Interviewer: The starting design is a 117-residue nanobody against a YCII-related domain-containing protein from Dothideomycetes.

The target sequence is: MAAKNEWLVLMKDKPNSLEARMKVRPQHLEALKPQVEAGHWVFGGATLNAPASEGKLDIDGSCMLGVADTKEEILARLKKDVYATSGVWDIDNVQIIPFKCAIRKPM

The nanobody, numbered sequentially rather than by an antibody scheme, is: QVQLVESGGGLVQSGDSLRLSCTASGRLSSHAENGWYRQAPGKRRELVADIMGGGFTVYADSVKGRFTISRDNTKDTVYLQMNSLKPEDTAVYYCNALDLVTLKSYWGKGTQVTVSS

Modelled complex:
Amino acid sequence: MAAKNEWLVLMKDKPNSLEARMKVRPQHLEALKPQVEAGHWVFGGATLNAPASEGKLDIDGSCMLGVADTKEEILARLKKDVYATSGVWDIDNVQIIPFKCAIRKPM
Amino acid sequence: QVQLVESGGGLVQSGDSLRLSCTASGRLSSHAENGWYRQAPGKRRELVADIMGGGFTVYADSVKGRFTISRDNTKDTVYLQMNSLKPEDTAVYYCNALDLVTLKSYWGKGTQVTVSS
Repeated sequence: MAAKNEWLVLMKDKPNSLEARMKVRPQHLEALKPQVEAGHWVFGGATLNAPASEGKLDIDGSCMLGVADTKEEILARLKKDVYATSGVWDIDNVQIIPFKCAIRKPM
Repeated sequence: QVQLVESGGGLVQSGDSLRLSCTASGRLSSHAENGWYRQAPGKRRELVADIMGGGFTVYADSVKGRFTISRDNTKDTVYLQMNSLKPEDTAVYYCNALDLVTLKSYWGKGTQVTVSS
């Protein structure tokens, strides 16, 4: 199997987007399934303004690890996501960082 | 496949309380999240409440302080306690389960809640 590049995605949500995010989150995760099965996304989760142990889950964005040849392929994939098309993600300010994963434990 | 069955809806008066239940059949992973959504006639489906891993909860602004989501893992059942009901809460309420291992979401068929003034 030929190796492909890994890209760490750090994505902020737009202000006041929590209700919109939760509304479409089932659609978002279902659409990710074929990409996860193909190995294109290898982890993902919400970023928080504060640790969850402080009594609430204050979501401010997403973090994902993607596999693609180029940064441009990652961005195109992100732009098609329902979080991008529904105004949840601040896509214009996304960080896509070349990455080399050393340790990853399954859920 | 997982099937979700809601119960507990009905017709009540403004100020009353109701408790909705959602029981899952089939196997969800230990990394499942549950939620309640609602849809009024002519309106889009909207989030009411979500309960995530670790027991963390998220509520729509319109229901904060009045509604409480909870989960009983021994019964595979998620509850929505609805207090101080208003006519604006009238809707079909849908239960949702999101399995984060399989990335599959499941929806119940809904239960009607009608709040008269």

How does it sit?

Designer: Every structure and outcome here is a prediction, not a measurement. The nanobody lies mainly along the target's helical stretch from Leu18 to Val36. Its framework and CDR2 surround target Met22, while CDR3 covers Pro26 through Val36. In CDR1, Glu33 forms a salt bridge with target Arg25.

Interviewer: Take Asn96Leu, in CDR3. The asparagine only grazes target Pro26.

Designer: Predicted affinity increases, so this becomes the template, the design that further mutations build on. Leucine rests against Pro26, whose nonpolar ring probably suits a hydrocarbon better than an amide. Binder Tyr37 and Leu47 also gain contacts with target Met22 and Glu19, respectively.

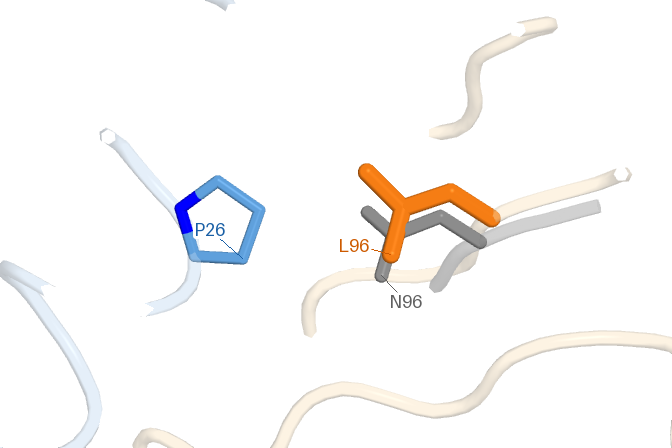
Asn96Leu beside target Pro26, with the old side chain gray, the new one orange and target residues blue. Throughout, dashed lines are the polar contacts of just the one model drawn; some don't hold up in repeat predictions, and the text doesn't count them.

Interviewer: What about Ser105Arg? In this template, that CDR3 serine lightly touches target Pro26 and Glu30.

Designer: The predicted effect is negative, and the template stays. Arginine might seem a natural partner for Glu30, but no reliable pose emerges, so any explanation is tentative. It may be too long for this spot.

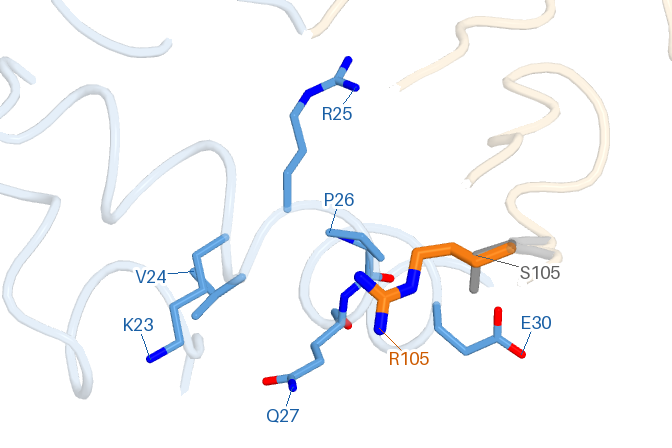
Ser105Arg laid onto the earlier design's pose, near target Arg25, Pro26, Gln27 and Glu30.

Interviewer: In CDR2, Val58 sits against target Leu18. What does Val58Phe do?

Designer: It comes out ahead in the prediction and is kept. The ring spans target Leu18, Glu19 and Met22, apparently covering surface that valine cannot reach. Binder Leu47 shifts from target Glu19 to Lys23, while Tyr37 loses its packing on Met22 and Asp61 its backbone hydrogen bond to Glu19.

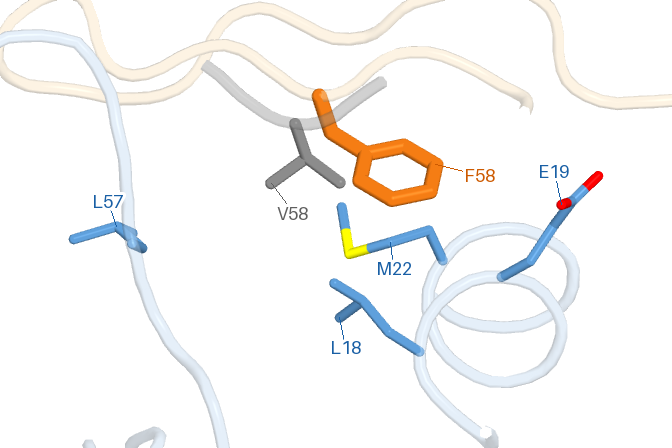
Val58Phe with target Leu18, Glu19, Met22 and Leu57.

Interviewer: Suppose Phe58Met gives up that ring, and Leu103Ser replaces a CDR3 leucine lying against target Lys33 and Val36.

Designer: That is a large predicted loss, with no trustworthy pose, and neither mutation stays. Shrinking two hydrophobic contacts at once could be responsible, but their effects cannot be separated.

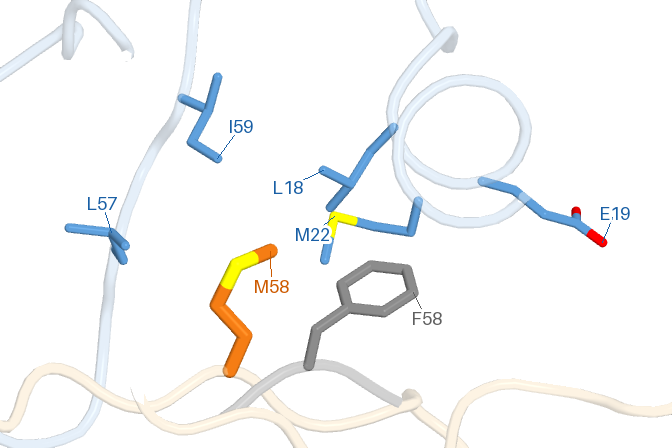
Phe58Met with target Leu18, Glu19, Met22, Leu57 and Ile59.

Interviewer: And Phe58Leu alone, again replacing the ring on target Leu18, Glu19 and Met22?

Designer: Predicted affinity decreases, so phenylalanine remains. Leucine touches target Leu18, Met22 and Leu57, and binder Tyr37 regains Met22, but the binder's Leu47 and Phe56 lose target Lys23 and Lys56, respectively. A flat ring may fit this patch better than a branched chain.

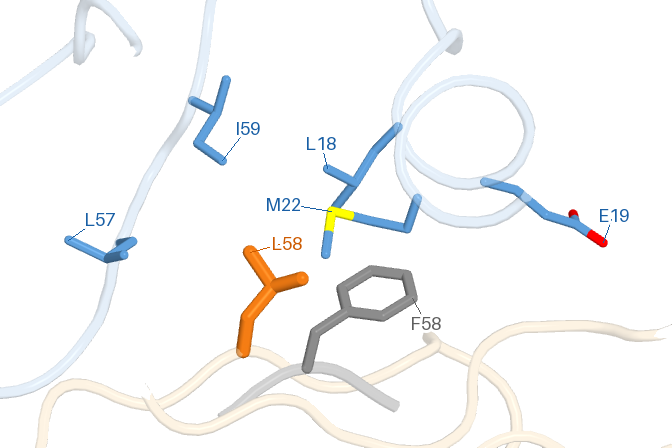
Phe58Leu with target Leu18, Glu19, Met22, Leu57 and Ile59.

Interviewer: Leu100, in CDR3, just brushes target Arg25 and Leu29. How does Leu100Arg fare?

Designer: It falls behind in the prediction and is dropped. Arginine finds no lasting contact, and its charge may be unwelcome near target Arg25. Binder Arg44 is no longer close to the like-charged target Lys23, but that evidently does not compensate.

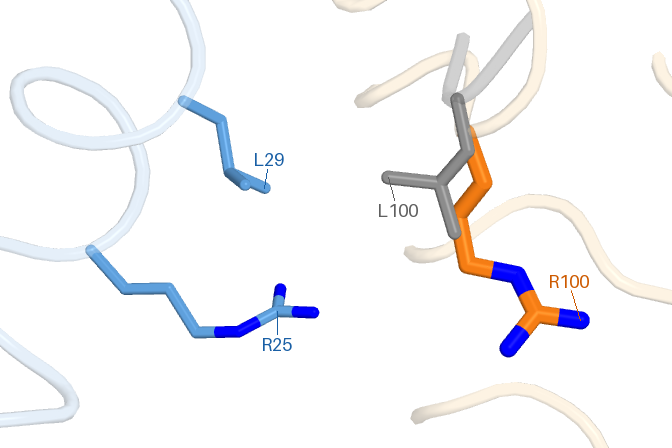
Leu100Arg with target Arg25 and Leu29.

Interviewer: Phe58Tyr adds a hydroxyl to the ring that covers target Leu18, Glu19 and Met22. What happens?

Designer: Predicted affinity is essentially unchanged, and the template keeps phenylalanine. Tyrosine holds Leu18 and Met22, though not Glu19, and binder Leu47 loses target Lys23. The shared ring seems to do the work.

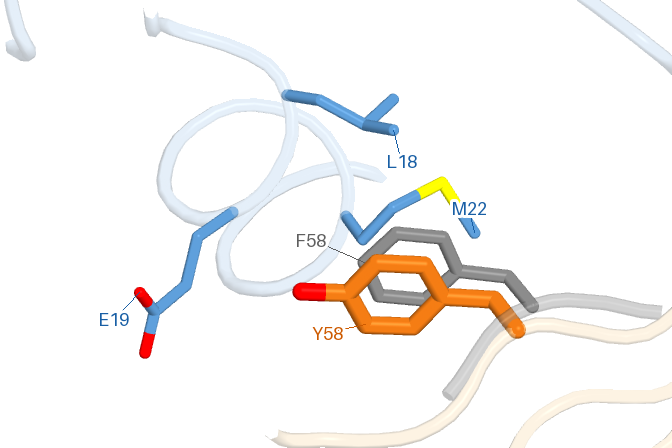
Phe58Tyr with target Leu18, Glu19 and Met22.

Interviewer: Consider His31Arg with Leu98Phe. The CDR1 histidine rests on target Met107, and the CDR3 leucine on target Pro26 and Leu29.

Designer: Together they are expected to enhance affinity, and both enter the template. Arg31 still lies against Met107, while Phe98 keeps Pro26 and Leu29 and adds target Glu30. Broader coverage of the helix could help, but neither mutation can be credited individually.

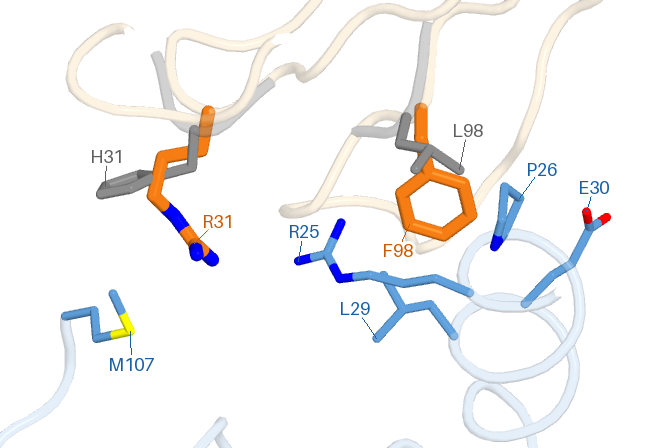
Leu98Phe and His31Arg with target Arg25, Pro26, Leu29, Glu30 and Met107.

Interviewer: What about Phe58Asn, putting an amide where the ring meets target Leu18, Glu19 and Met22?

Designer: The predicted effect is strongly negative, so it is discarded. Asparagine reaches only Met22. Binder Tyr37 and Leu47 lose their contacts with target Lys23, and binder Asp50 leaves Met22. A small polar group probably leaves this greasy patch poorly covered.

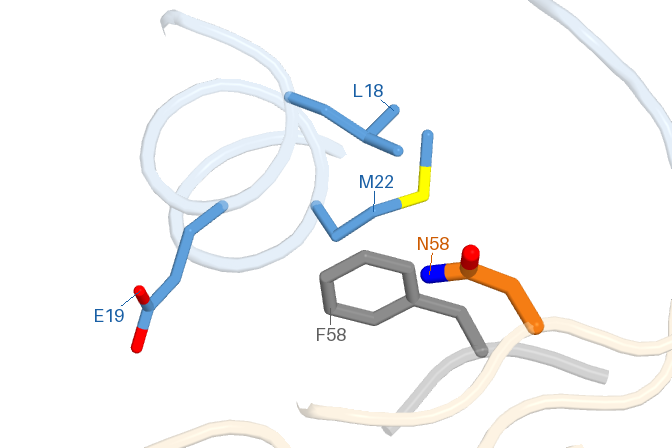
Phe58Asn with target Leu18, Glu19 and Met22.

Interviewer: Met52, in CDR2, touches target Met22 and Leu57. Does Met52Leu change anything?

Designer: It brings a predicted gain and joins the template. Leucine keeps Met22 and trades Leu57 for target Arg25. Binder Tyr37 now packs against target Lys23, although binder Asp50 loses Met22. The compact side chain may let the surfaces settle together more snugly.

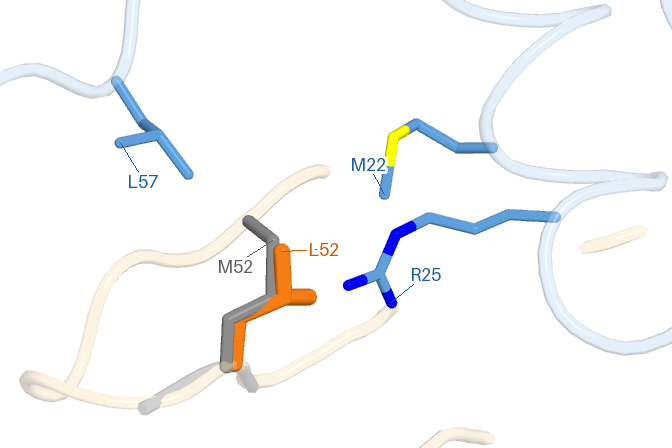
Met52Leu with target Met22, Arg25 and Leu57.

Interviewer: Then Leu52Phe, replacing that leucine on target Met22 and Arg25?

Designer: Predicted affinity decreases sharply, and leucine stays. Phenylalanine keeps both contacts and adds target Leu57, but binder Tyr37 loses its packing on target Lys23 and its hydrogen bond to that residue's backbone. The ring may wedge the neighboring framework away.

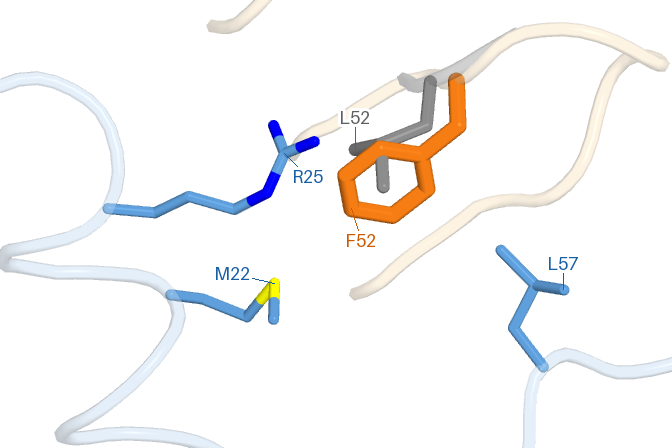
Leu52Phe with target Met22, Arg25 and Leu57.

Interviewer: Thr57, in the binder's CDR2, has no consistent contact with the target. What does Thr57Ile give?

Designer: A predicted loss, so threonine is retained. Isoleucine makes no consistent contact either, and the interface offers no explanation.

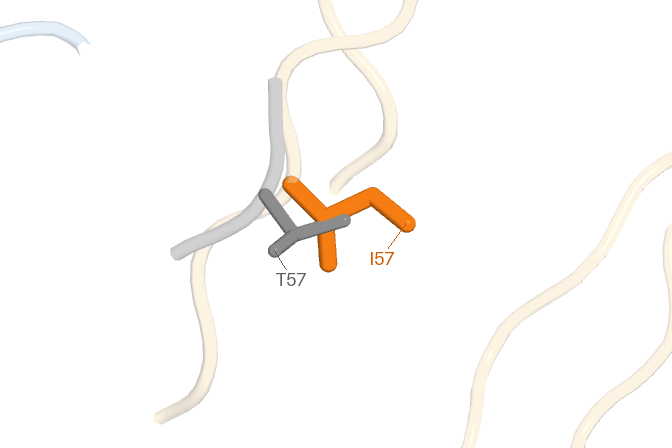
Thr57Ile, with no target residue close enough to draw.

Interviewer: How about Leu100Phe, where the leucine skims target Arg25 and Leu29?

Designer: It is expected to reduce affinity and is set aside. The ring settles on Leu29. Binder Tyr37 gains target Pro26 but loses its packing on Lys23 and its hydrogen bonds to the backbone of Met22 and Lys23. Extra bulk here may shift the whole binder.

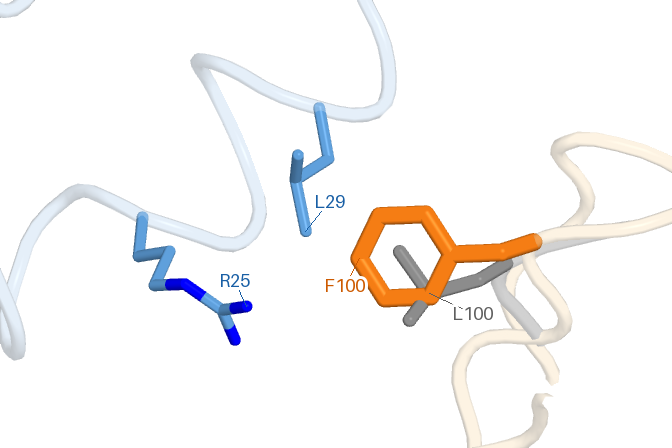
Leu100Phe with target Arg25 and Leu29.

Interviewer: In the current template, Phe58 contacts target Leu18, Met22 and Leu57. What does Phe58Trp do?

Designer: It comes out far behind in the prediction, leaving the template as it is. Tryptophan covers target Leu18, Glu19 and Met22. Binder Gly54 gains a backbone hydrogen bond with target Gly55, and binder Leu100 meets target Leu29. Yet Tyr37 loses both hydrogen bonds and its Lys23 packing, suggesting that the double ring is too large.

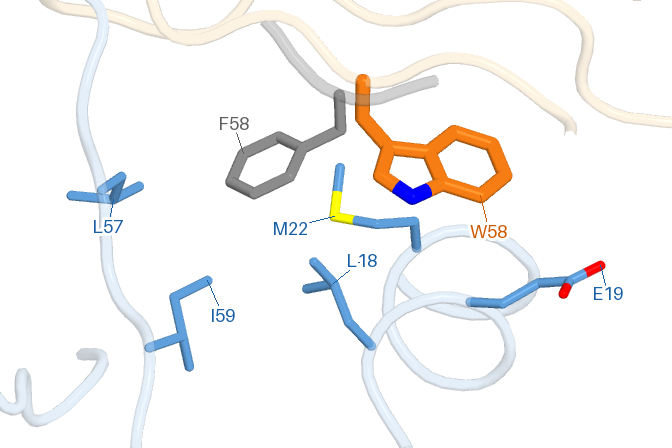
Phe58Trp with target Leu18, Glu19, Met22, Leu57 and Ile59.

Interviewer: And Phe98Tyr, in the ring lying across target Pro26, Leu29 and Glu30?

Designer: The predicted loss is large, so Phe98 stays. Tyrosine keeps Pro26 and Leu29 but not Glu30. Binder Leu100 gains target Leu29, but Tyr37 stops packing on Lys23, and the binder's Asp61 and Thr102 lose backbone hydrogen bonds to target Glu19 and Lys33, respectively. There may be no room for a hydroxyl here.

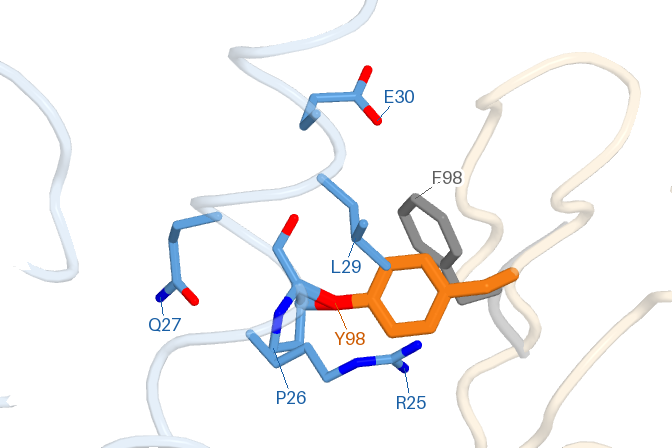
Phe98Tyr with target Arg25, Pro26, Gln27, Leu29 and Glu30.

Interviewer: Asn34, in CDR1, makes no stable target contact. What about Asn34Met?

Designer: The predicted effect is negative, and asparagine remains. Methionine also stays off the target, while binder Tyr37 loses its packing on target Lys23. The cause is unclear and may be indirect.

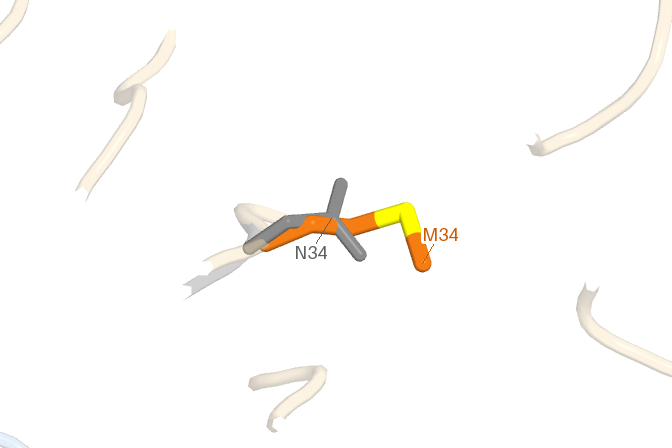
Asn34Met, with no target residue near enough to show.

Interviewer: What does Arg31Leu do, given that the arginine lies against target Met107?

Designer: Predicted affinity decreases, so arginine is kept. Leucine hardly reaches Met107, which suggests that length matters more here than hydrophobicity.

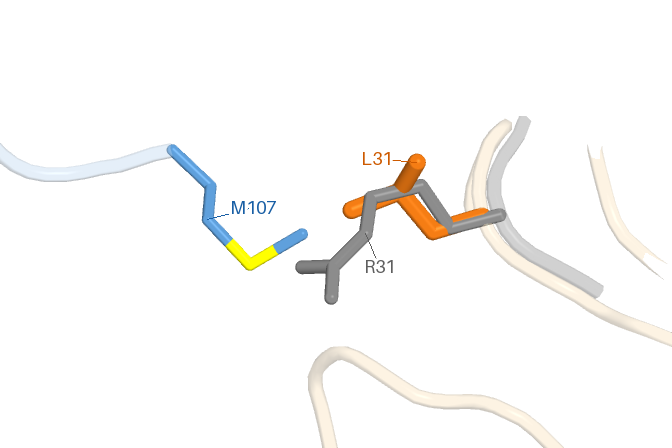
Arg31Leu with target Met107.

Interviewer: Which design is best overall?

Designer: The one carrying His31Arg, Met52Leu, Val58Phe, Asn96Leu and Leu98Phe. It comes out far ahead of the start in the prediction, with a confidently modelled interface.

Its sequence is: QVQLVESGGGLVQSGDSLRLSCTASGRLSSRAENGWYRQAPGKRRELVADILGGGFTFYADSVKGRFTISRDNTKDTVYLQMNSLKPEDTAVYYCLAFDLVTLKSYWGKGTQVTVSS

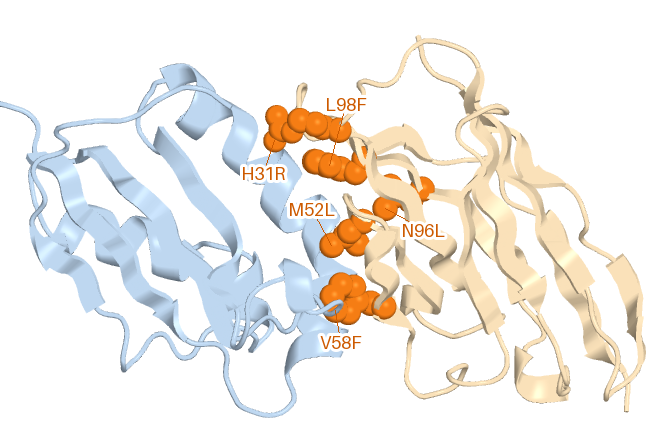
The whole final complex, with the target pale blue, the binder pale orange and side chains that differ from the start as orange spheres.

Interviewer: So what does this target want from a binder?

Designer: The predictions favor closely fitted hydrophobic side chains along its helical face. Over target Leu18 and Met22, they favor a single aromatic ring at binder position 58, phenylalanine or tyrosine, with a compact leucine at 52. Around target Pro26, they favor leucine at 96 and phenylalanine rather than tyrosine at 98. Arginine at 31 reaches target Met107 better than leucine does.

The best model also retains binder Phe56 on the target's Gly55 to Leu57 loop, Leu103 on Lys33 and Val36, the Glu33 salt bridge to Arg25, and Tyr37's hydrogen bonds to the backbone of Met22 and Lys23, though none of these binder residues is varied alone.

The predictions disfavor a small polar residue at 58, arginine at 100 or 105, and hydrophobic replacements at 34 and 57, which stay off the target. They also disfavor excess bulk at 52, 58 and 100, where larger rings make contacts of their own while Tyr37 loses its hold on target Lys23.